Tuning a nanobody against a Flavobacterium sorting-domain protein

The target was a secretion system C-terminal sorting domain-containing protein from Flavobacterium aurantiibacter, or possibly one domain of it. The site combined hydrophobic side chains and lysines on its strands with neighbouring loops.

Target sequence: MRFQAENLSTTEVFSNESVLVKKSENLLKVQSELHEITTVEIFDIQGRLIDKKRGLNAREVTFSLSNITQVLLVKVTSNTGATATKKMIW

Starting nanobody: QVQLQESGGGLVQAGGSLRLSCAASGYIFSILNMGWYRQAPGKEREFVAAIFPDDFAYYADSVKGRFTISRDNAKNTVYLQMNSLKPEDTAVYYCAALDLTYGPTLYWGQGTQVTVSS

Predicted complex (target, then binder):
């Protein structure tokens, strides 16, 4: 299985370069360069919630997800209240 | 509120082509994830294609290479170009819009019938 080489950025409140989403084995890792993360929500392509973590104060957040190939939509909220949404093929 | 109106459905022979359109109103189209779903008689609605604000497109395996999704933000319209149509593509095709800004909200159009005869 080939690793997805690109994270596509959004035009939302975070800059395109401030939030990175990547896969390492069965782990989805969310990293923020500029602000602490307070919430991460993971949705499928229809917007149904797959998983979430809230009440965070971290620059990196990790999820363990099943190996079901799908598009994930990852909504990240910072300590400033700003949000970014990233997509990836899992 | 987002309102979606599909058009372009009809009857076509196998191997033929159709182009579906979906006009969106009542919201900021450029931030929506747009998509097409279809539902054949007696089956559940299934994903066909999606196009994201950055024009990245994602397709169901059954339509890859035959269908192309595109968007025109100036016209608030998403398109589905369907080539090399098969009888198995017969279904009601639904336009959908997903907004994640304030929470996940999925909007549906009324649907347009596509019938592929052999």
């Amino acid at each position: 299985m080939r690793f997805q080489a690109e994270n596509l950025s959004t035009t939302e409140v975070f800059s395109n370069e401030s939030v990175l989403v990547k896969k390492s084995e069965n782990l989805l890792k969310v990293q923020s360069e500029l602000h602490e993360i307070t919430t991460v929500e993971i949705f499928d392509i229809q917007g149904r919630l797959i998983d979430k973590k809230r009440g965070l104060n971290a620059r990196e957040v990790t999820f363990s997800l099943s190996n079901i190939t799908q598009v994930l939509l990852v909504k990240v909220t910072s300590n400033t209240g700003a949000t970014a949404t990233k997509k990836m093929i899992w | 509120q987002v309102q979606l109106q599909e058009s372009g459905g009809g009857l076509v022979q196998a191997g033929g082509s159709l182009r579906l359109s979906c006009a969106a109103s009542g919201y900021i189209f450029s931030i929506l994830n747009m998509g097409w779903y279809r539902q054949a008689p007696g089956k559940e609605r299934e994903f066909v294609a999606a196009i994201f604000p950055d024009d990245f497109a994602y397709y169901a395996d059954s339509v890859k290479g035959r269908f192309t999704i595109s968007r025109d933000n100036a016209k608030n319209t998403v398109y589905l170009q369907m080539n090399s149509l098969k009888p198995e593509d017969t279904a009601v095709y639904y336009c959908a819009a997903l907004d994640l800004t304030y929470g996940p909200t999925l909007y549906w159009g009324q649907g347009t019938q596509v019938t592929v005869s052999s």

Residues were numbered sequentially along each chain, without an antibody scheme. At the start, the binder's CDR2 lay against target I45, V71, L73, K87 and I89, its CDR3 met target F43, Q46, G47, L73 and K75, and its framework touched target I45 and Q46. All structures were predicted, and effects on binding were computed from their interfaces rather than measured. Every replacement was made in the binder, on the best design so far, called the current lead.

The first mutant carried F29D in CDR1 and T105R in CDR3, where neither original residue had a consistent target contact. The pair was expected to enhance affinity and became the current lead. D29 grazed target R2 and Q4, R105 found no partner, and the pose shifted, bringing binder L32 onto target L73 and T85. That packing may have helped, though neither replacement could be credited alone.

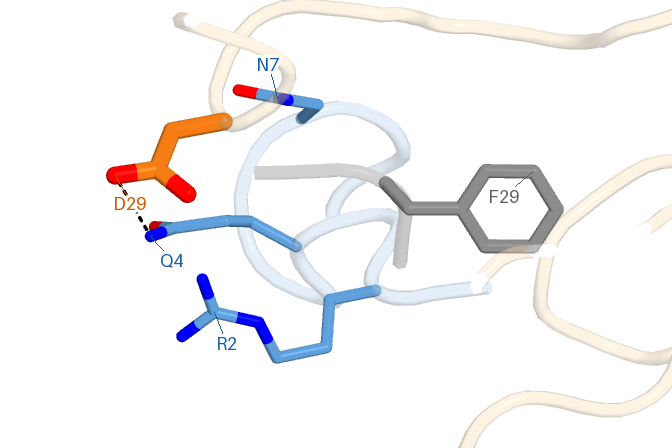
F29D near target R2, Q4 and N7, with the old binder laid onto the new pose, the old side chain gray, the new one orange and target residues blue. In every panel, a dashed line is a polar contact in that particular model; some don't hold up in repeat predictions, and the text doesn't count them.

I28T and D29L changed CDR1 residues that brushed target R2 and, for D29, Q4. The result was a predicted loss. Neither new residue engaged the target, and a shift in pose took binder L32 off target L73 and T85, suggesting that this stretch helped position the loop.

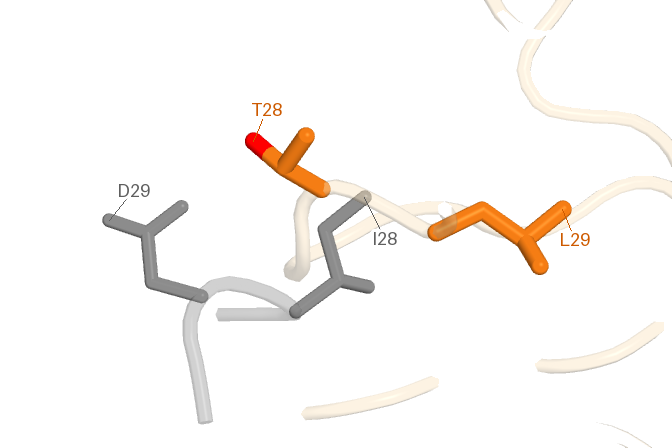
I28T and D29L, with the old binder laid onto the new pose.

P53Y replaced a CDR2 proline resting on target F3. By the score, little changed, and the current lead stayed. The tyrosine made no lasting contact, so touching F3 from here seemed dispensable.

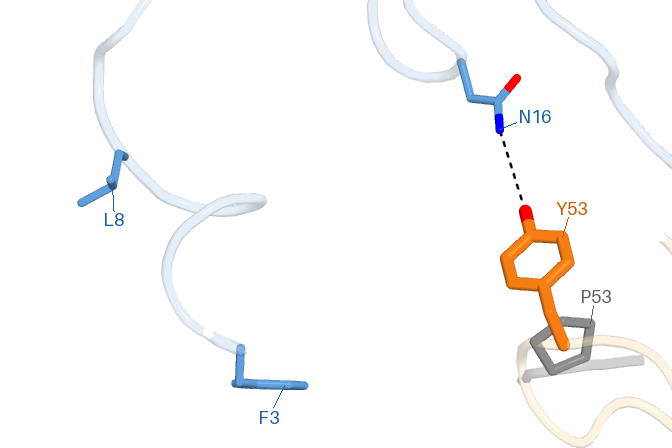
P53Y with target F3, L8 and N16.

D54Q altered the CDR2 aspartate that formed a salt bridge with target K87. It was expected to reduce affinity. Neutral glutamine had no stable partner, and the missing charge pair was the likely cost.

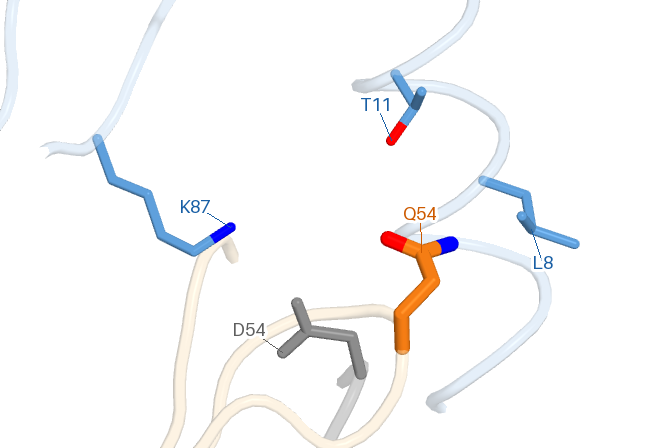
D54Q with target L8, T11 and K87.

F52H and T101S came together. Binder F52 had packed against target I45, L73 and K87, while T101 made a backbone hydrogen bond to target K75. This mutant was far less likely to bind, by the model, and could not be placed reliably. A polar histidine might suit that largely hydrophobic patch poorly, but its effect was not isolated.

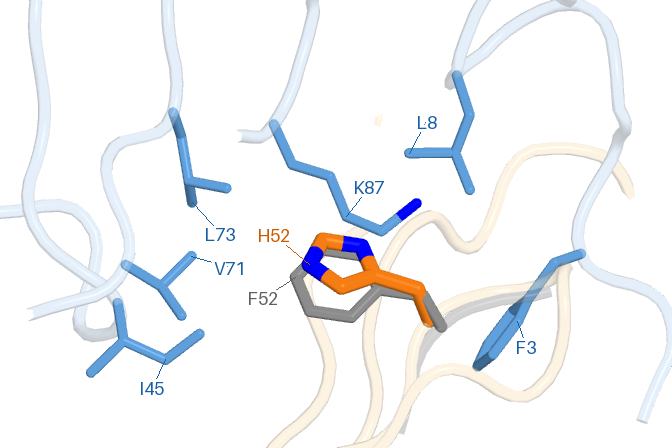
F52H laid onto the earlier design's pose, with target I45, V71, L73 and K87.

I31S and M34L changed CDR1 residues that both leaned on target F3, with M34 also reaching target M1. A large predicted loss followed. Both positions disengaged, the pose moved, and binder L32 left target L73 and T85. One or both original residues probably braced the loop against the target's N-terminus.

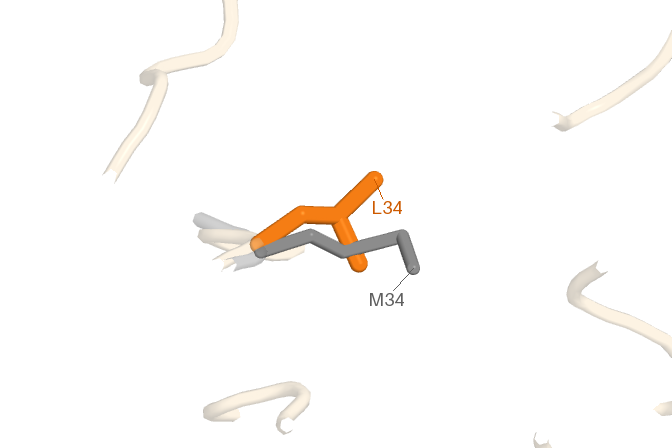
M34L, with the old binder laid onto the new pose.

P104L replaced a CDR3 proline lying against target F43. It was predicted to destabilize the complex strongly. The leucine reached target F43 and L73, but binder L100 lost both, so the new side chain apparently displaced a useful neighbour.

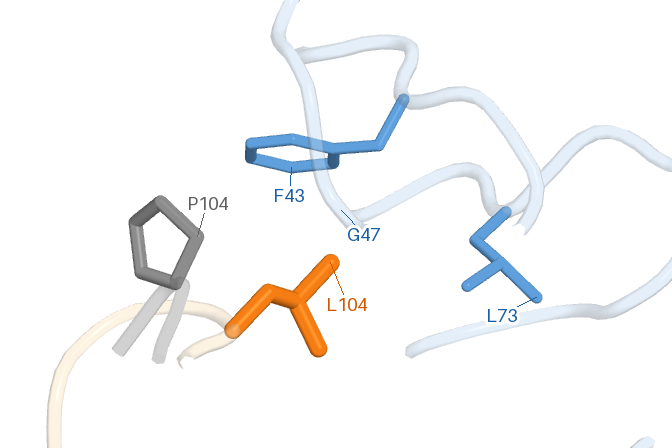
P104L with target F43, G47 and L73.

In CDR1, L32G removed the side chain covering target L73 and T85, and N33S shortened one that skimmed target F3, I45 and L73. The mutant was far inferior by the score. G32 lost contact and S33 only grazed F3. Lost hydrophobic packing was a plausible cause, perhaps compounded by glycine's flexibility.

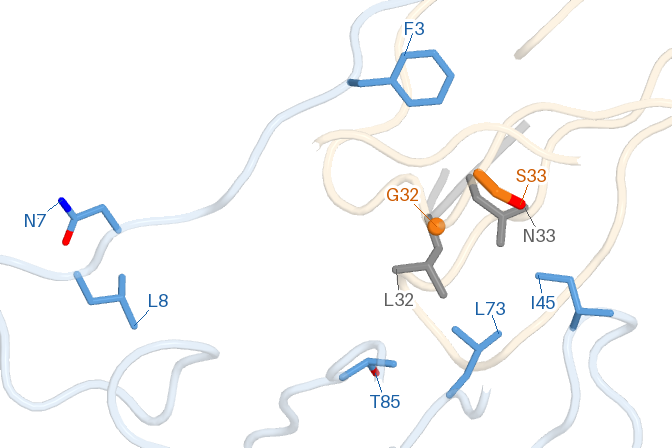
L32G and N33S with target F3, I45, L73 and T85.

A50Y and P53M enlarged CDR2 residues touching target I45 and F3, respectively. Together they were expected to reduce affinity sharply. Y50 kept I45 and added a hydrogen bond to its backbone, but M53 lost contact, and a changed pose pulled binder L32 off target L73 and T85. The tyrosine may have been too bulky for the earlier fit.

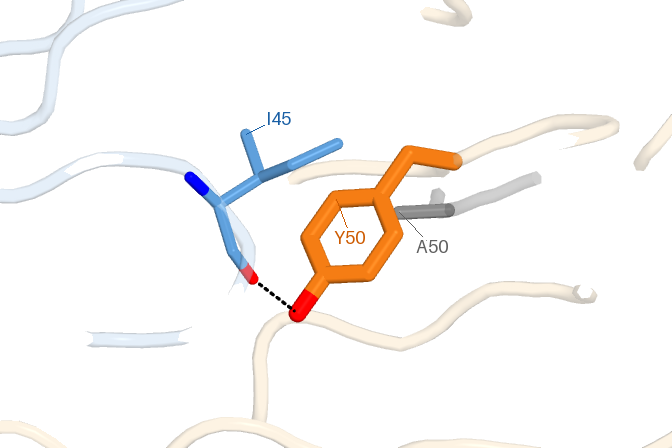
A50Y with target I45.

L32I exchanged the leucine on target L73 and T85 for its isomer. It was predicted to stabilize the complex and was carried forward as the current lead. I32 kept both partners, while binder N33 gained a hydrogen bond to the target I45 backbone, and binder F47 and P104 reached target Q46 and G47, respectively. Branching nearer the backbone probably seated the surrounding interface more snugly.

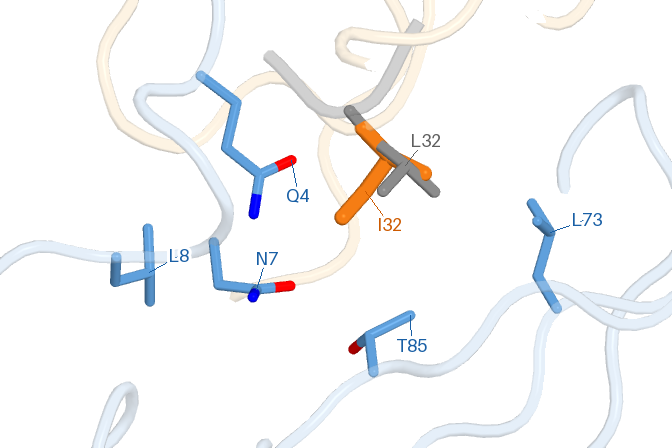
L32I with target L8, L73 and T85.

L98V shortened a CDR3 residue lying on target Q46 and G47. This mutant was inferior by the score. Valine retained only Q46, and binder F47, F56 and P104 also lost some packing, as though the side chain was too short to fill its space.

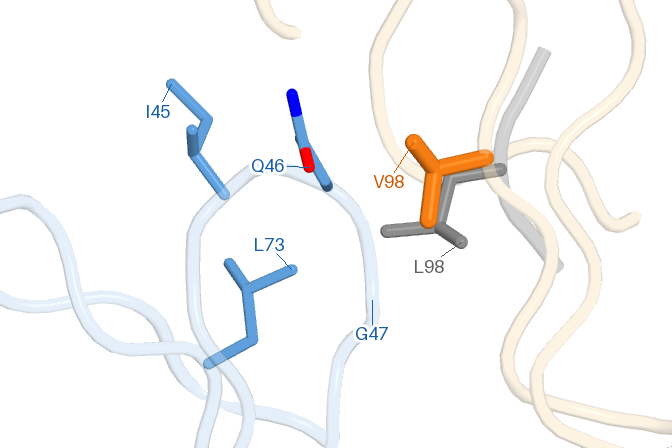
L98V with target I45, Q46, G47 and L73.

I32S and Y58Q changed the CDR1 residue on target L73 and T85 and a CDR2 ring on target V71. The predicted loss was large. S32 scarcely reached L73, and Q58 moved to target I45. As with glycine earlier, position 32 seemed to need hydrophobic bulk, although both tests included a second replacement.

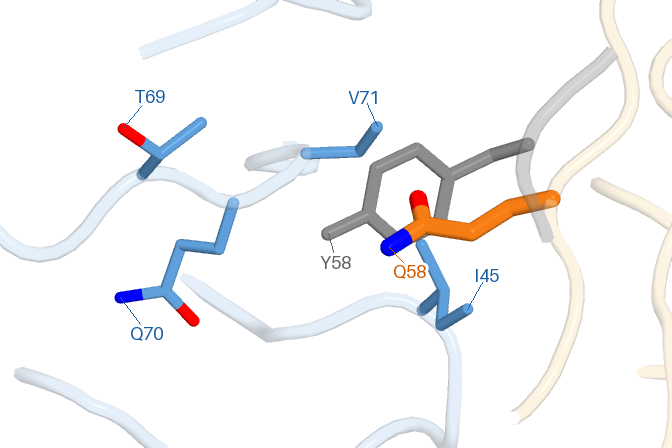
Y58Q with target I45, T69, Q70 and V71.

D55G removed a CDR2 side chain with no regular target partner. Predicted affinity was essentially unchanged, and the replacement was not kept. Glycine made no contact either, consistent with a position outside the interface.

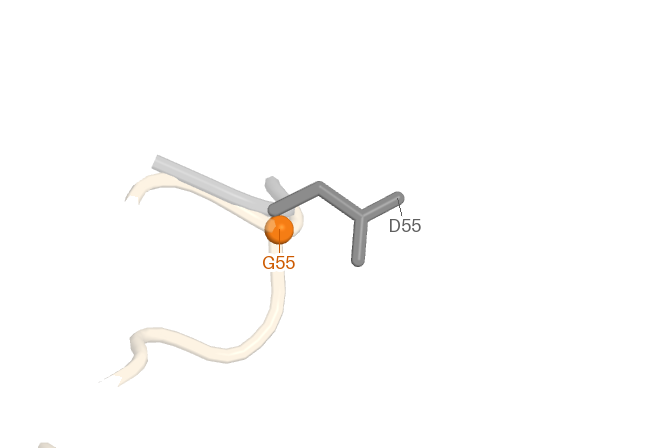
D55G in close-up.

F52Y added a hydroxyl to the ring contacting target I45, V71, L73 and K87, while T101P changed the residue whose backbone bonded to target K75. The model made binding much less likely and gave no trustworthy arrangement. Burying a hydroxyl can be costly, and proline restricts the backbone, so either could have been responsible.

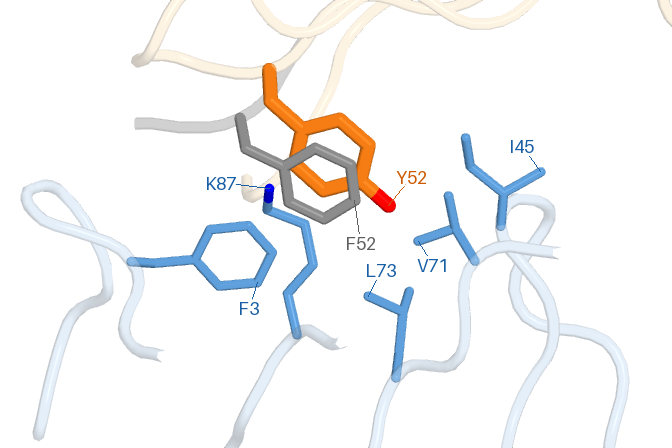
F52Y with target I45, V71, L73 and K87.

D54L put leucine in place of the aspartate paired with target K87. It was expected to reduce affinity greatly. The salt bridge vanished, and binder N33, F47 and F56 lost contacts too. Together with D54Q, this pointed to a need for negative charge here.

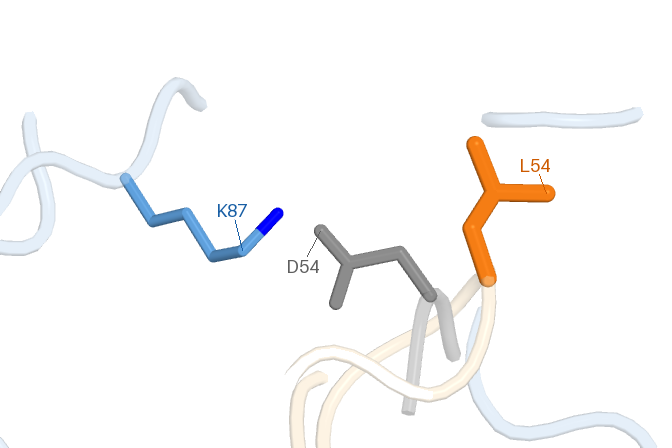
D54L with target K87.

S30I changed a CDR1 residue that stood clear of the target, and N33W changed the one bonded to the target I45 backbone. The mutant scored about level with the current lead and was not adopted. I30 stayed free, while W33 kept the bond and packed against I45. Packing lost at binder A50 and L98 may have offset the additions.

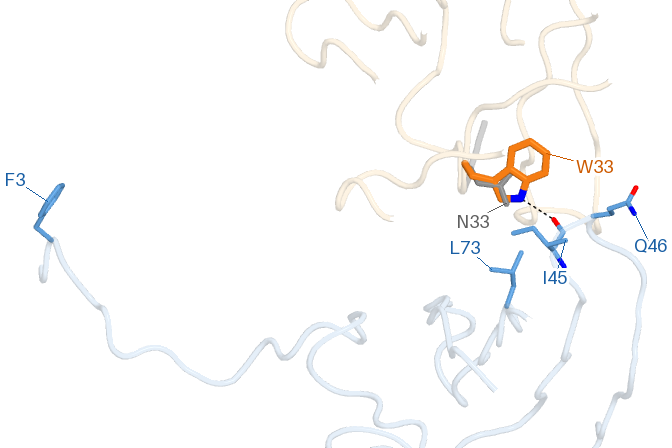
N33W with target F3, I45, Q46 and L73.

I28Y enlarged a CDR1 residue in glancing contact with target R2. There was no clear predicted gain or loss, so the current lead stood. Tyrosine did not engage the target, suggesting that the original contact mattered little.

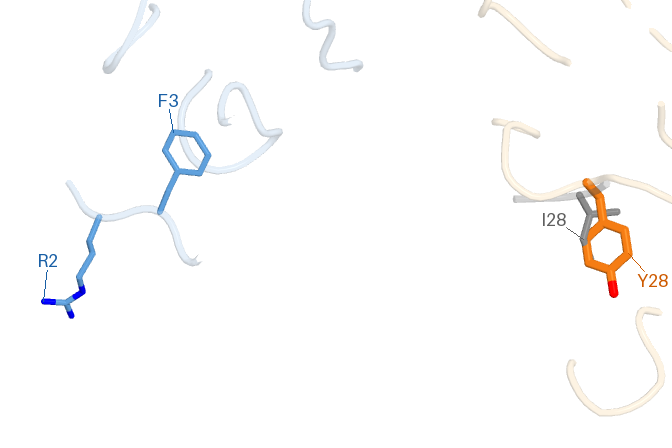
I28Y with target R2 and F3.

P53T again replaced the proline on target F3. It was predicted to destabilize the complex. Threonine lost F3, but so had the tolerated tyrosine. The likelier cause lay elsewhere, as binder I32, N33 and F47 lost their respective contacts with target L73, I45 and Q46.

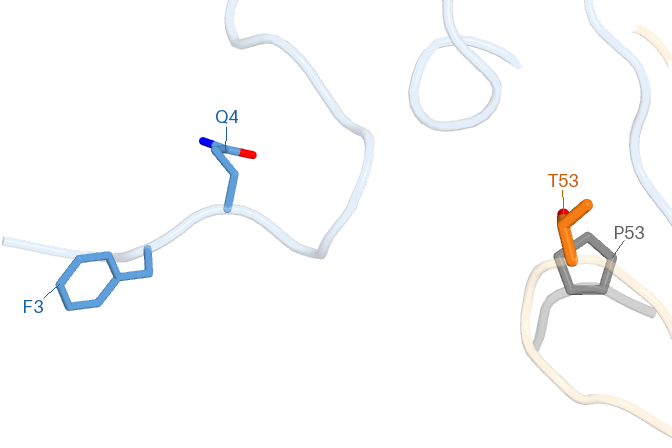
P53T with target F3 and Q4.

Y58H and L98F changed the tyrosine on target V71 and the leucine on target Q46 and G47. This mutant was less likely to bind, by the model. H58 touched target I45 and V71, and F98 traded Q46 for target L73. Binder I32 left target T85 and binder N33 lost its hydrogen bond, so a disturbed CDR1 may have been the cost.

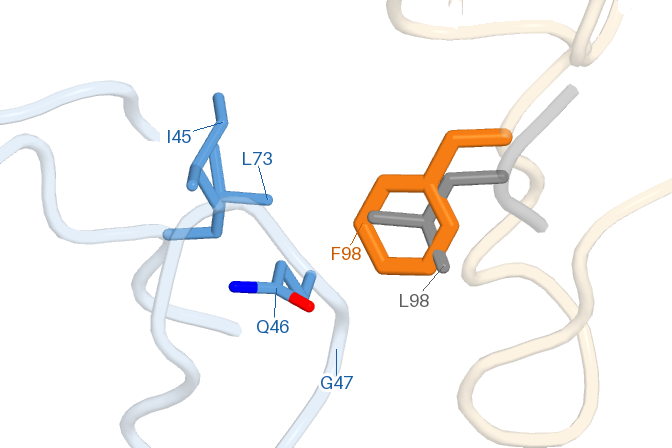
L98F with target I45, Q46, G47 and L73.

The best design overall carried F29D, L32I and T105R. It was far superior to the start by the score, and its interface was predicted with confidence.

Final nanobody: QVQLQESGGGLVQAGGSLRLSCAASGYIDSIINMGWYRQAPGKEREFVAAIFPDDFAYYADSVKGRFTISRDNAKNTVYLQMNSLKPEDTAVYYCAALDLTYGPRLYWGQGTQVTVSS

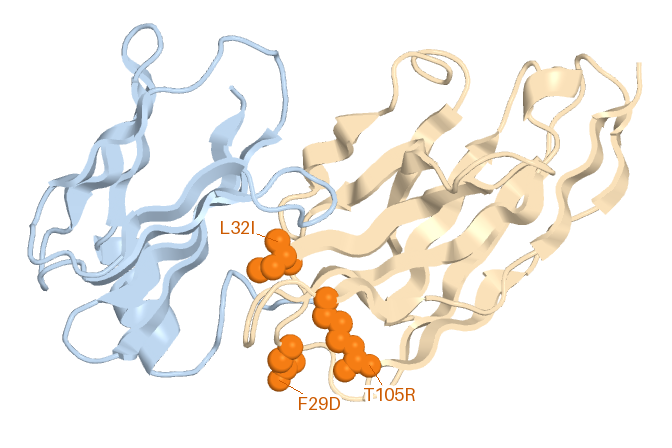
The whole final complex, with the target pale blue, the binder pale orange and side chains differing from the start as orange spheres.

The predictions favored closely fitted hydrophobic cover over target F43, I45, V71 and L73, with a charge pair beside it. On the binder, that meant isoleucine at 32, aspartate at 54 facing target K87, leucine at 98 along target Q46 and G47, and proline at 104 leaving room for L100. Mutants with paired replacements also supported, less directly, phenylalanine at 52, a small residue at 50, tyrosine at 58, and I31 and M34 near the target's N-terminus. The backbones of binder L100 and T101 held target K75, while binder positions 28, 30, 33 and 55 tolerated some change. The predictions disfavored removing the charge at 54, shrinking 32 or 98, and adding bulk that won a local contact at the expense of neighbouring ones.